# Antibody Fv variants against a carrier domain-containing protein

The target is a carrier domain-containing protein from Candidatus Woesebacteria.

Target sequence: MLQKKPELNQKILSMLANQLGIESDDITTDDSFAQDLHMSSIDLADFAHTLEDTGFAITPEDISKFATVGELTEFLTMDDGV

Starting Fv, numbered sequentially along each chain: VH: EVQLLESGGGLVQPGGSLRLSCAASGFTISTSYMSWVRQAPGKGLEWVSTIIVKLDSTYDAESVKGRFTISRDNSKNTLYLQMNSLRAEDTAVYYCAKMRYYPGGSSPPEPFLPWGQGTLVTVSS VL: QSALTQPRSVSGSPGQSVTISCTGTRSDVGGFKFVSWYQQHPGKAPKVIIYDDSKRPSGVPDRFSGSKSGNTASLTISGLQAEDEADYYCSAYSSVTLLFGGGTKVTVL

Folding the sequences together gives this model.
Amino acid sequence: MLQKKPELNQKILSMLANQLGIESDDITTDDSFAQDLHMSSIDLADFAHTLEDTGFAITPEDISKFATVGELTEFLTMDDGV
Amino acid sequence: EVQLLESGGGLVQPGGSLRLSCAASGFTISTSYMSWVRQAPGKGLEWVSTIIVKLDSTYDAESVKGRFTISRDNSKNTLYLQMNSLRAEDTAVYYCAKMRYYPGGSSPPEPFLPWGQGTLVTVSS
Amino acid sequence: QSALTQPRSVSGSPGQSVTISCTGTRSDVGGFKFVSWYQQHPGKAPKVIIYDDSKRPSGVPDRFSGSKSGNTASLTISGLQAEDEADYYCSAYSSVTLLFGGGTKVTVL
């Protein structure tokens, strides 16, 4: 495996932090997008576009299925199984 | 060893229906992105449909939208393609494939999975 | 029309090199990422020979090499051999979309 899961998690958190204008250390995996990070559906769709542009396999339509940061990062970093 | 085995092809008349199956072994489809790709005789490859199995999210090529439905049975490790309202232009060999996803713009060192041998669908009067 | 443009055919003599280009045909598509190349002999299923732009699966000879610059990917077959005569397809995908080139027939003279 050429890329480690902790490095990928930190990359995702840094991208989210940059969008929100906060430090990545201020985000926890239990944070709710809606309740803790105060993200609207438009904000989530914008983040999904940023993730797509970086090469993550997620769409704006599918990102709304995740309630917390941890749920999203676990999906985005899951092993391909090959 | 990863293997994919398509089945269910055959001769159907225009307007008919057919369900294709793809039995997977050597990996678990439940955490995979799975696709159908087809090739008309003497023509190139054409993407048909993709399912993000973990999310149960499906995406179809415009040429088949509303007529074809990709699905799966995780307990049988099997992918399906339900094809309705078949047309002559749907005549092709249908392949299933495991799609690699690339988190963060990088990939594991593992090779892209082989396609199965395909199953022929002929739509003709 | 294919989302990715390839030449219809290329040819070379044994031992020579051939290069196949694959170019995105729409600047607004944005999905020319993670290019793969497939080899297909007549009557056989496609087989991946290059993935992630330039990586070779185990068992694929190093005379096959891939590269990408901007919106154009290239497959080079050096030391061309008779068994390299086949159809070659490029593909690219982002999250859920799989795009294919129209294919290139390689002829060994």

All structures and binding changes described here are computational predictions, not laboratory measurements.

## Around the target's Ala57 and C-terminal region

For binding to the target, light-chain Y93Q is predicted to be beneficial, and this variant becomes the template for further swaps. Tyr93, in CDR-L3, has no lasting target contact, and Gln93 only grazes the target's Ala57, so the effect is probably indirect. Heavy-chain Thr28 and Thr31 gain hydrogen bonds to the backbone of the target's Gly81, although heavy-chain Arg100 loses its salt bridge to Asp80.

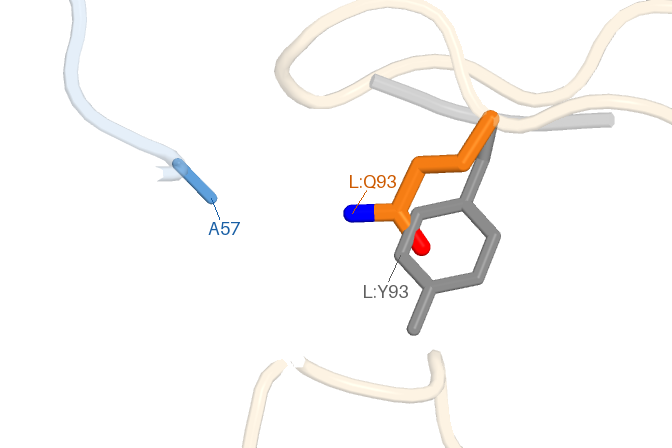
Light-chain Y93Q beside target Ala57, with the old side chain in gray, the new one in orange and target residues in blue. Each close-up shows one of several predicted models, with close polar atoms joined by dashes; the description keeps to bonds found in a majority of the models.

The predicted outcome of heavy-chain K54L is a loss of binding, so the template stands. In CDR-H2, lysine and leucine both rest against the target's Phe75 and Met78, leaving the loss unexplained by contacts.

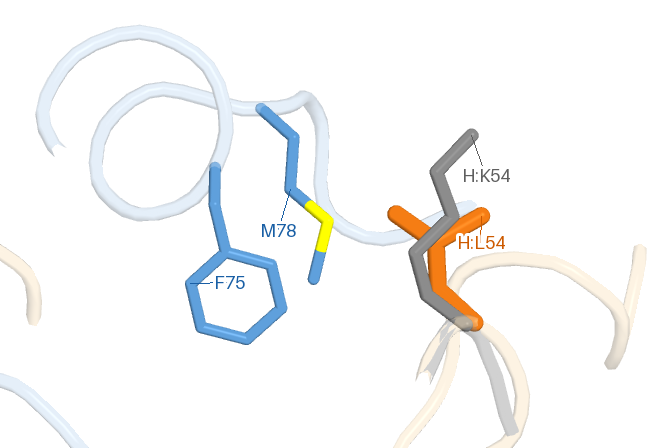
Heavy-chain K54L with target Phe75 and Met78.

Should heavy-chain S32N and Y33F be adopted, the target is expected to be held far more weakly. In CDR-H1, Phe33 keeps the packing against the target's Ala57 and Phe75 but lacks the hydroxyl to hydrogen-bond with the Ala57 backbone. Asn32, like serine, is marginal to the interface, yet the nearby bonds to Gly81 disappear. The missing hydroxyl is a plausible cause, though the swaps cannot be separated, and neither is kept.

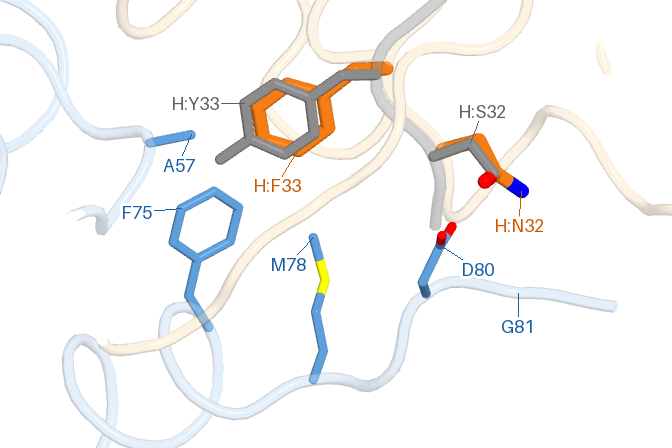
Heavy-chain S32N and Y33F with target Ala57, Phe75, Asp80 and Gly81.

If heavy-chain E110N is applied, predicted binding stays about flat. Glu110, in CDR-H3, lies against the target's Val82, whereas the shorter asparagine only brushes Val82 and Asp80. That packing seems to matter little, and the template is unchanged.

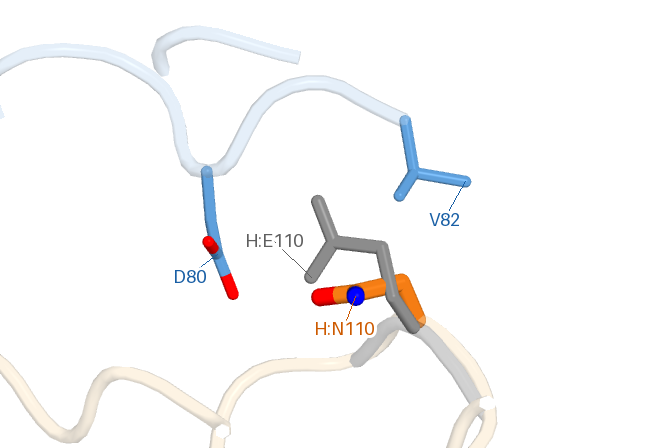
Heavy-chain E110N with target Asp80 and Val82.

Heavy-chain Y33I and K98Y, together with light-chain Q93I, are predicted to be severely detrimental. No reliable binding mode emerges, so the new contacts are unknown. Isoleucine cannot reproduce the hydrogen bond from Tyr33 to the target's Ala57, nor tyrosine the salt bridge from Lys98 to Asp80, but no single swap can be blamed. All three are discarded.

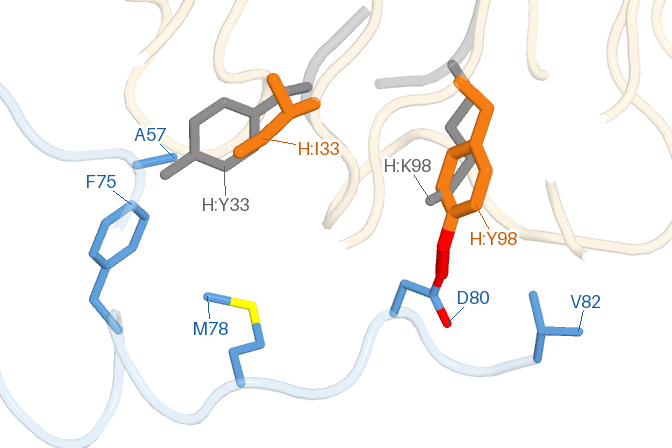
Heavy-chain Y33I and K98Y with target Ala57, Phe75 and Asp80.

The computed outcome of heavy-chain Y33W with L113Q is a large loss of binding, and the pair is dropped. Again the complex cannot be placed with confidence. Leu113 scarcely reaches the target's Val82, so suspicion falls on tryptophan, whose larger ring may not fit the position of Tyr33 against Ala57 and Phe75.

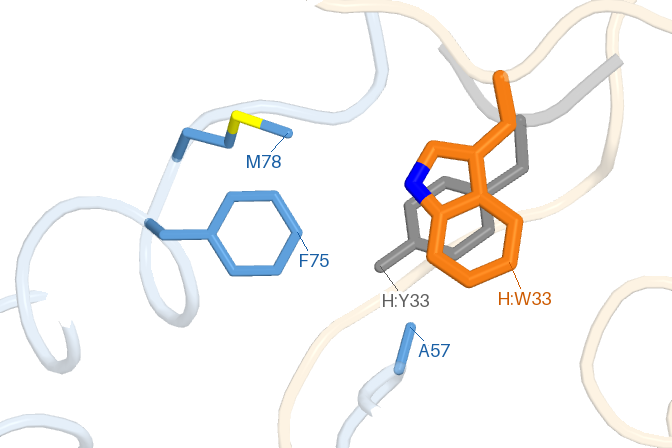
Heavy-chain Y33W with target Ala57, Phe75 and Met78.

## CDR-H3 and its neighbouring loops

With heavy-chain Y33R, Y101I and S106N, the target is predicted to be held more tightly, and this variant becomes the template. Arg33 gives up the packing on the target's Phe75 but preserves the hydrogen bond to the Ala57 backbone, suggesting that a suitably placed donor matters more than a ring. Tyr101 lies against the target's Phe56 and Ala57 and bonds to the Leu76 backbone, while Ile101 rests on Asp80 instead. Asn106 packs against the target's Gln3, where serine only skims Lys4. The credit cannot be divided among the three.

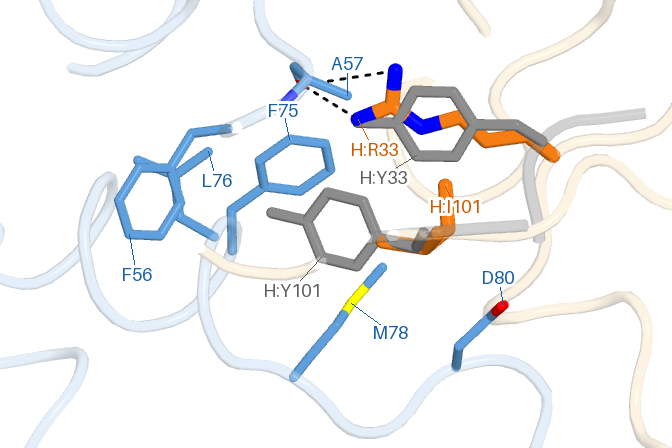
Heavy-chain Y33R and Y101I with target Phe56, Ala57, Phe75, Leu76 and Asp80.

If heavy-chain G105L and light-chain S95N and V96T are applied, modelled binding falls steeply, so the template is retained. The variant has no dependable docked structure. In the template, Ser95 hydrogen-bonds to the target's Glu52 and the Ile58 backbone, Val96 packs against Thr59, and Gly105 sits near Thr54 and Gly55. Added bulk at 95 or 105, or added polarity at 96, could be responsible.

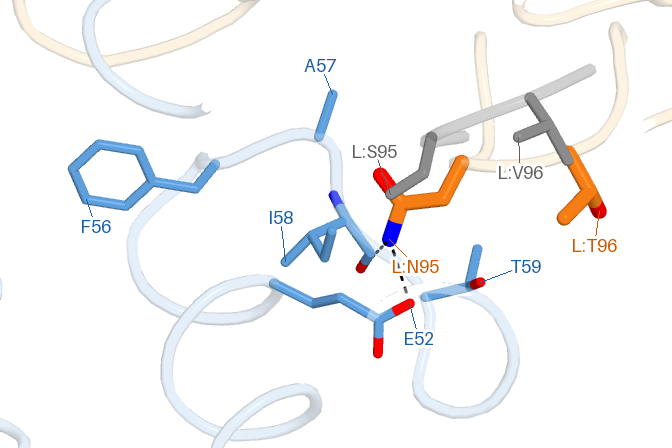
Light-chain S95N and V96T with target Glu52, Ala57, Ile58 and Thr59.

Heavy-chain I101R with S107F is predicted to be strongly detrimental and is not carried forward. Arg101 leaves the target's Asp80 to bond with the backbone of Phe75 and Met78. Phe107 presses against Leu8 and the stretch from Thr54 to Phe56, whereas serine only grazes Leu2. The Fv shifts, and heavy-chain Thr28 and Thr31 lose their bonds to Gly81, which may outweigh the new contacts.

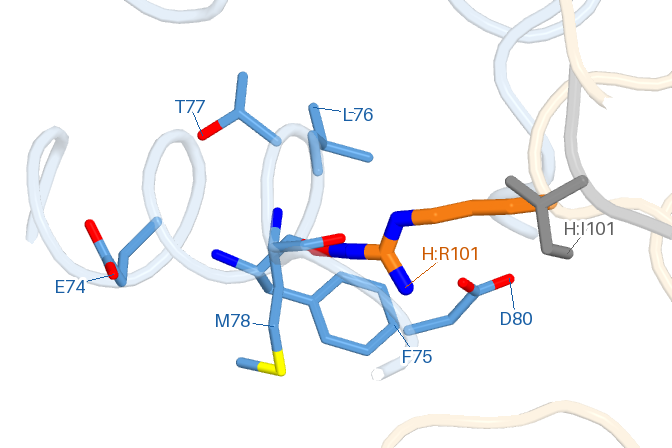
Heavy-chain I101R with target Phe75, Met78 and Asp80.

The expected outcome of heavy-chain I101L alone is a large loss of binding, so isoleucine stays. Leucine keeps the packing on the target's Asp80 and adds a backbone hydrogen bond there and contact with Met78, while light-chain Ser95 loses its bond to Ile58. These changes hardly account for so large a drop.

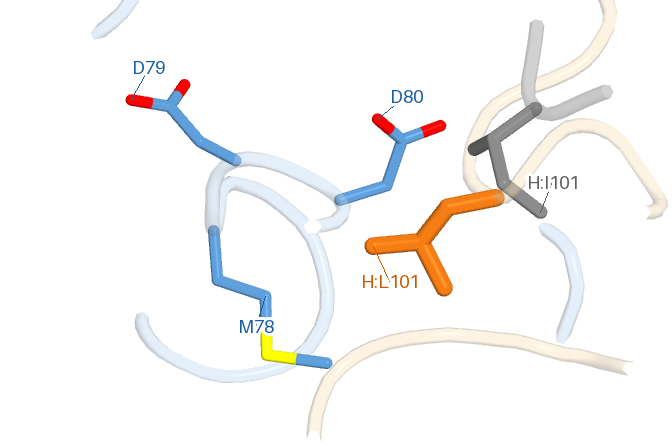
Heavy-chain I101L with target Met78, Asp79 and Asp80.

Should heavy-chain R33Y and I101R be adopted, the target is predicted to be held more tightly, and this pair enters the template. The restored Tyr33 keeps the bond to the target's Ala57 and regains Phe75. Where isoleucine meets only Asp80, Arg101 lies along Phe75, Leu76 and Met78, hydrogen-bonds with Ala57 and Phe75, and forms a salt bridge to Asp80 as heavy-chain Lys98 loses its own in a shifted pose. A long aliphatic stem ending in a positive charge suits this hydrophobic patch with its acidic edge. Arg101 fares badly alongside Arg33 and Phe107, however, so its value appears to depend on context.

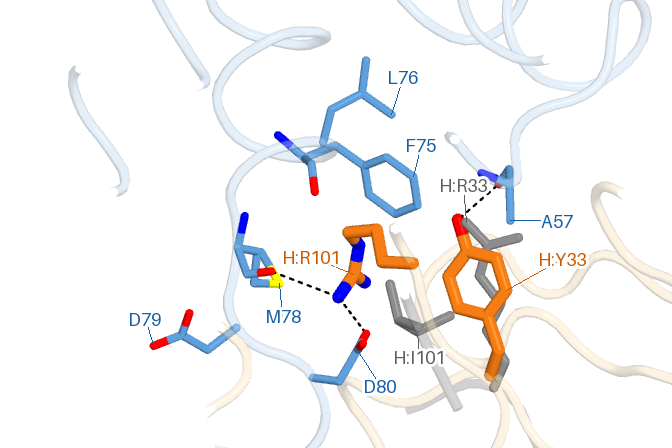
Heavy-chain R33Y and I101R with target Ala57, Phe75, Leu76, Met78 and Asp80.

## The target surface around Phe56

If heavy-chain Y102L is applied, predicted binding goes down, and the template is kept. Tyr102 packs against the target's Leu8 and Phe56, but leucine moves to Thr77. Heavy-chain Thr31 also loses bonds to Gly81 and Val82, and the return of the Lys98 salt bridge apparently does not compensate.

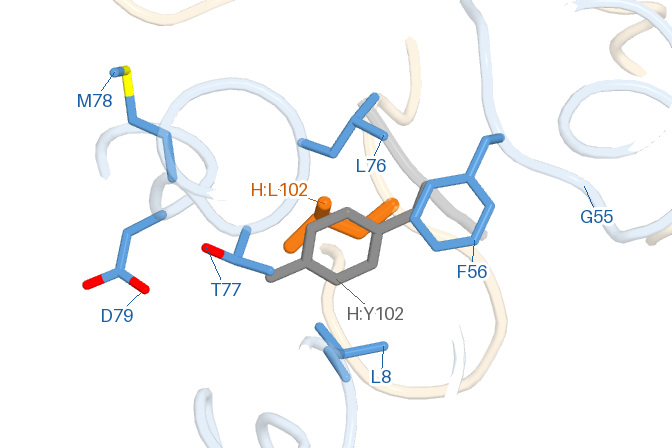
Heavy-chain Y102L with target Leu8, Phe56 and Thr77.

For binding, heavy-chain K98N, R101T and G104W together are computed to be highly detrimental, and all are set aside. Asn98 loses hold of the target's Asp80, and Thr101 retains only the backbone bond to Ala57. Trp104 reaches Leu8, Lys11 and Phe56, far more than glycine does, but CDR-H1 loses contacts with Gly81. The new packing seems a poor exchange for the grip on the target's tail.

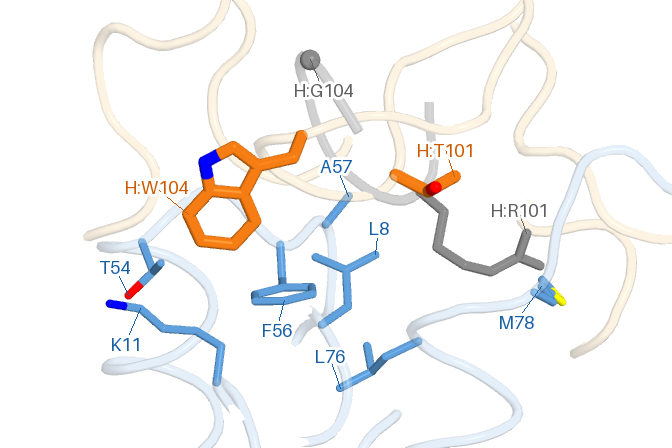
Heavy-chain R101T and G104W with target Leu8, Lys11, Phe56, Ala57 and Met78.

The predicted outcome of heavy-chain Y102V is a loss of binding, so tyrosine remains. Valine still meets the target's Leu8 and Phe56 and adds Leu76, so simply touching this patch is insufficient. Since leucine also scores worse, the broad aromatic ring probably fits it better than an aliphatic side chain.

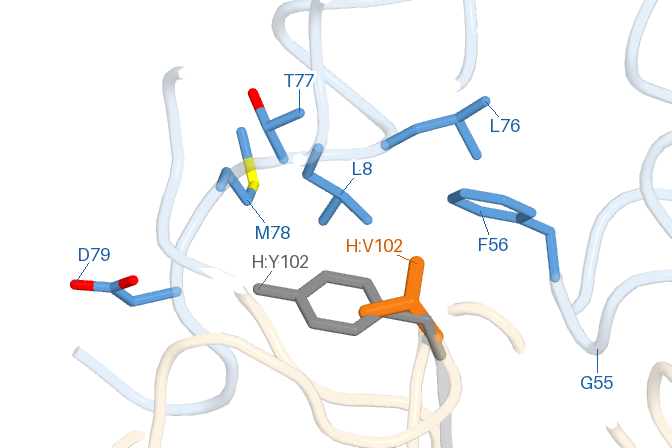
Heavy-chain Y102V with target Leu8, Phe56 and Leu76.

With heavy-chain R100Y and P103V, the target is expected to be held about equally tightly, and the template is unchanged. Either residue at 100 only skirts the target's Ala57 and Asp80. Val103 packs against Gly55 as proline does and, having a free backbone amide, adds a hydrogen bond. Lost CDR-H1 bonds to Gly81 and Val82 may offset this.

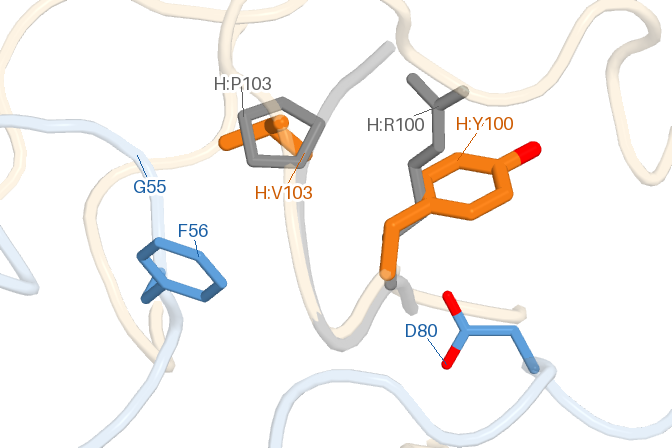
Heavy-chain R100Y and P103V with target Gly55, Phe56 and Asp80.

## The interface as a whole

The best design carries light-chain Y93Q and heavy-chain Y101R and S106N, with Tyr33 restored. It is predicted to bind far better than the starting Fv, with a confidently modelled interface.

Final sequence: VH: EVQLLESGGGLVQPGGSLRLSCAASGFTISTSYMSWVRQAPGKGLEWVSTIIVKLDSTYDAESVKGRFTISRDNSKNTLYLQMNSLRAEDTAVYYCAKMRRYPGGNSPPEPFLPWGQGTLVTVSS VL: QSALTQPRSVSGSPGQSVTISCTGTRSDVGGFKFVSWYQQHPGKAPKVIIYDDSKRPSGVPDRFSGSKSGNTASLTISGLQAEDEADYYCSAQSSVTLLFGGGTKVTVL

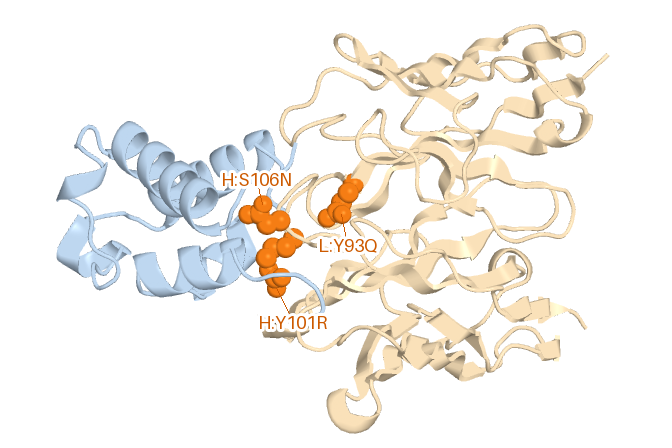
The final complex, with the target in pale blue, the binder in pale orange and side chains that differ from the start as orange spheres.

The predictions favor a binder that pairs hydrophobic packing with hydrogen bonds to the target's exposed backbone. On the heavy chain, position 33 appears to need a donor that reaches the target's Ala57, either tyrosine or, in one combination, arginine. Alongside Tyr33, Arg101 spans the target from Phe75 to Asp80, while aromatic Tyr102 covers Leu8 and Phe56. Lysine is preferred to leucine at 54, and Thr28, Thr31 and Ser32 hold the target's Gly81. Heavy-chain Leu55, Ser57 and Tyr59 engage the target from Thr59 to Phe66 but are never varied.

On the light chain, glutamine is favored over tyrosine at 93, and the small Ser95 and Val96 are best retained against the target's Glu52 and Thr59. Heavy-chain positions 100, 103 and 110 tolerate the swaps tried. The predictions argue against aliphatic residues at heavy-chain 102, leucine at 101 and, less certainly, Phe, Ile or Trp at 33 and bulky residues at 104, 105 or 107. Extra packing is not favored when it costs the hydrogen bonds to the target's tail.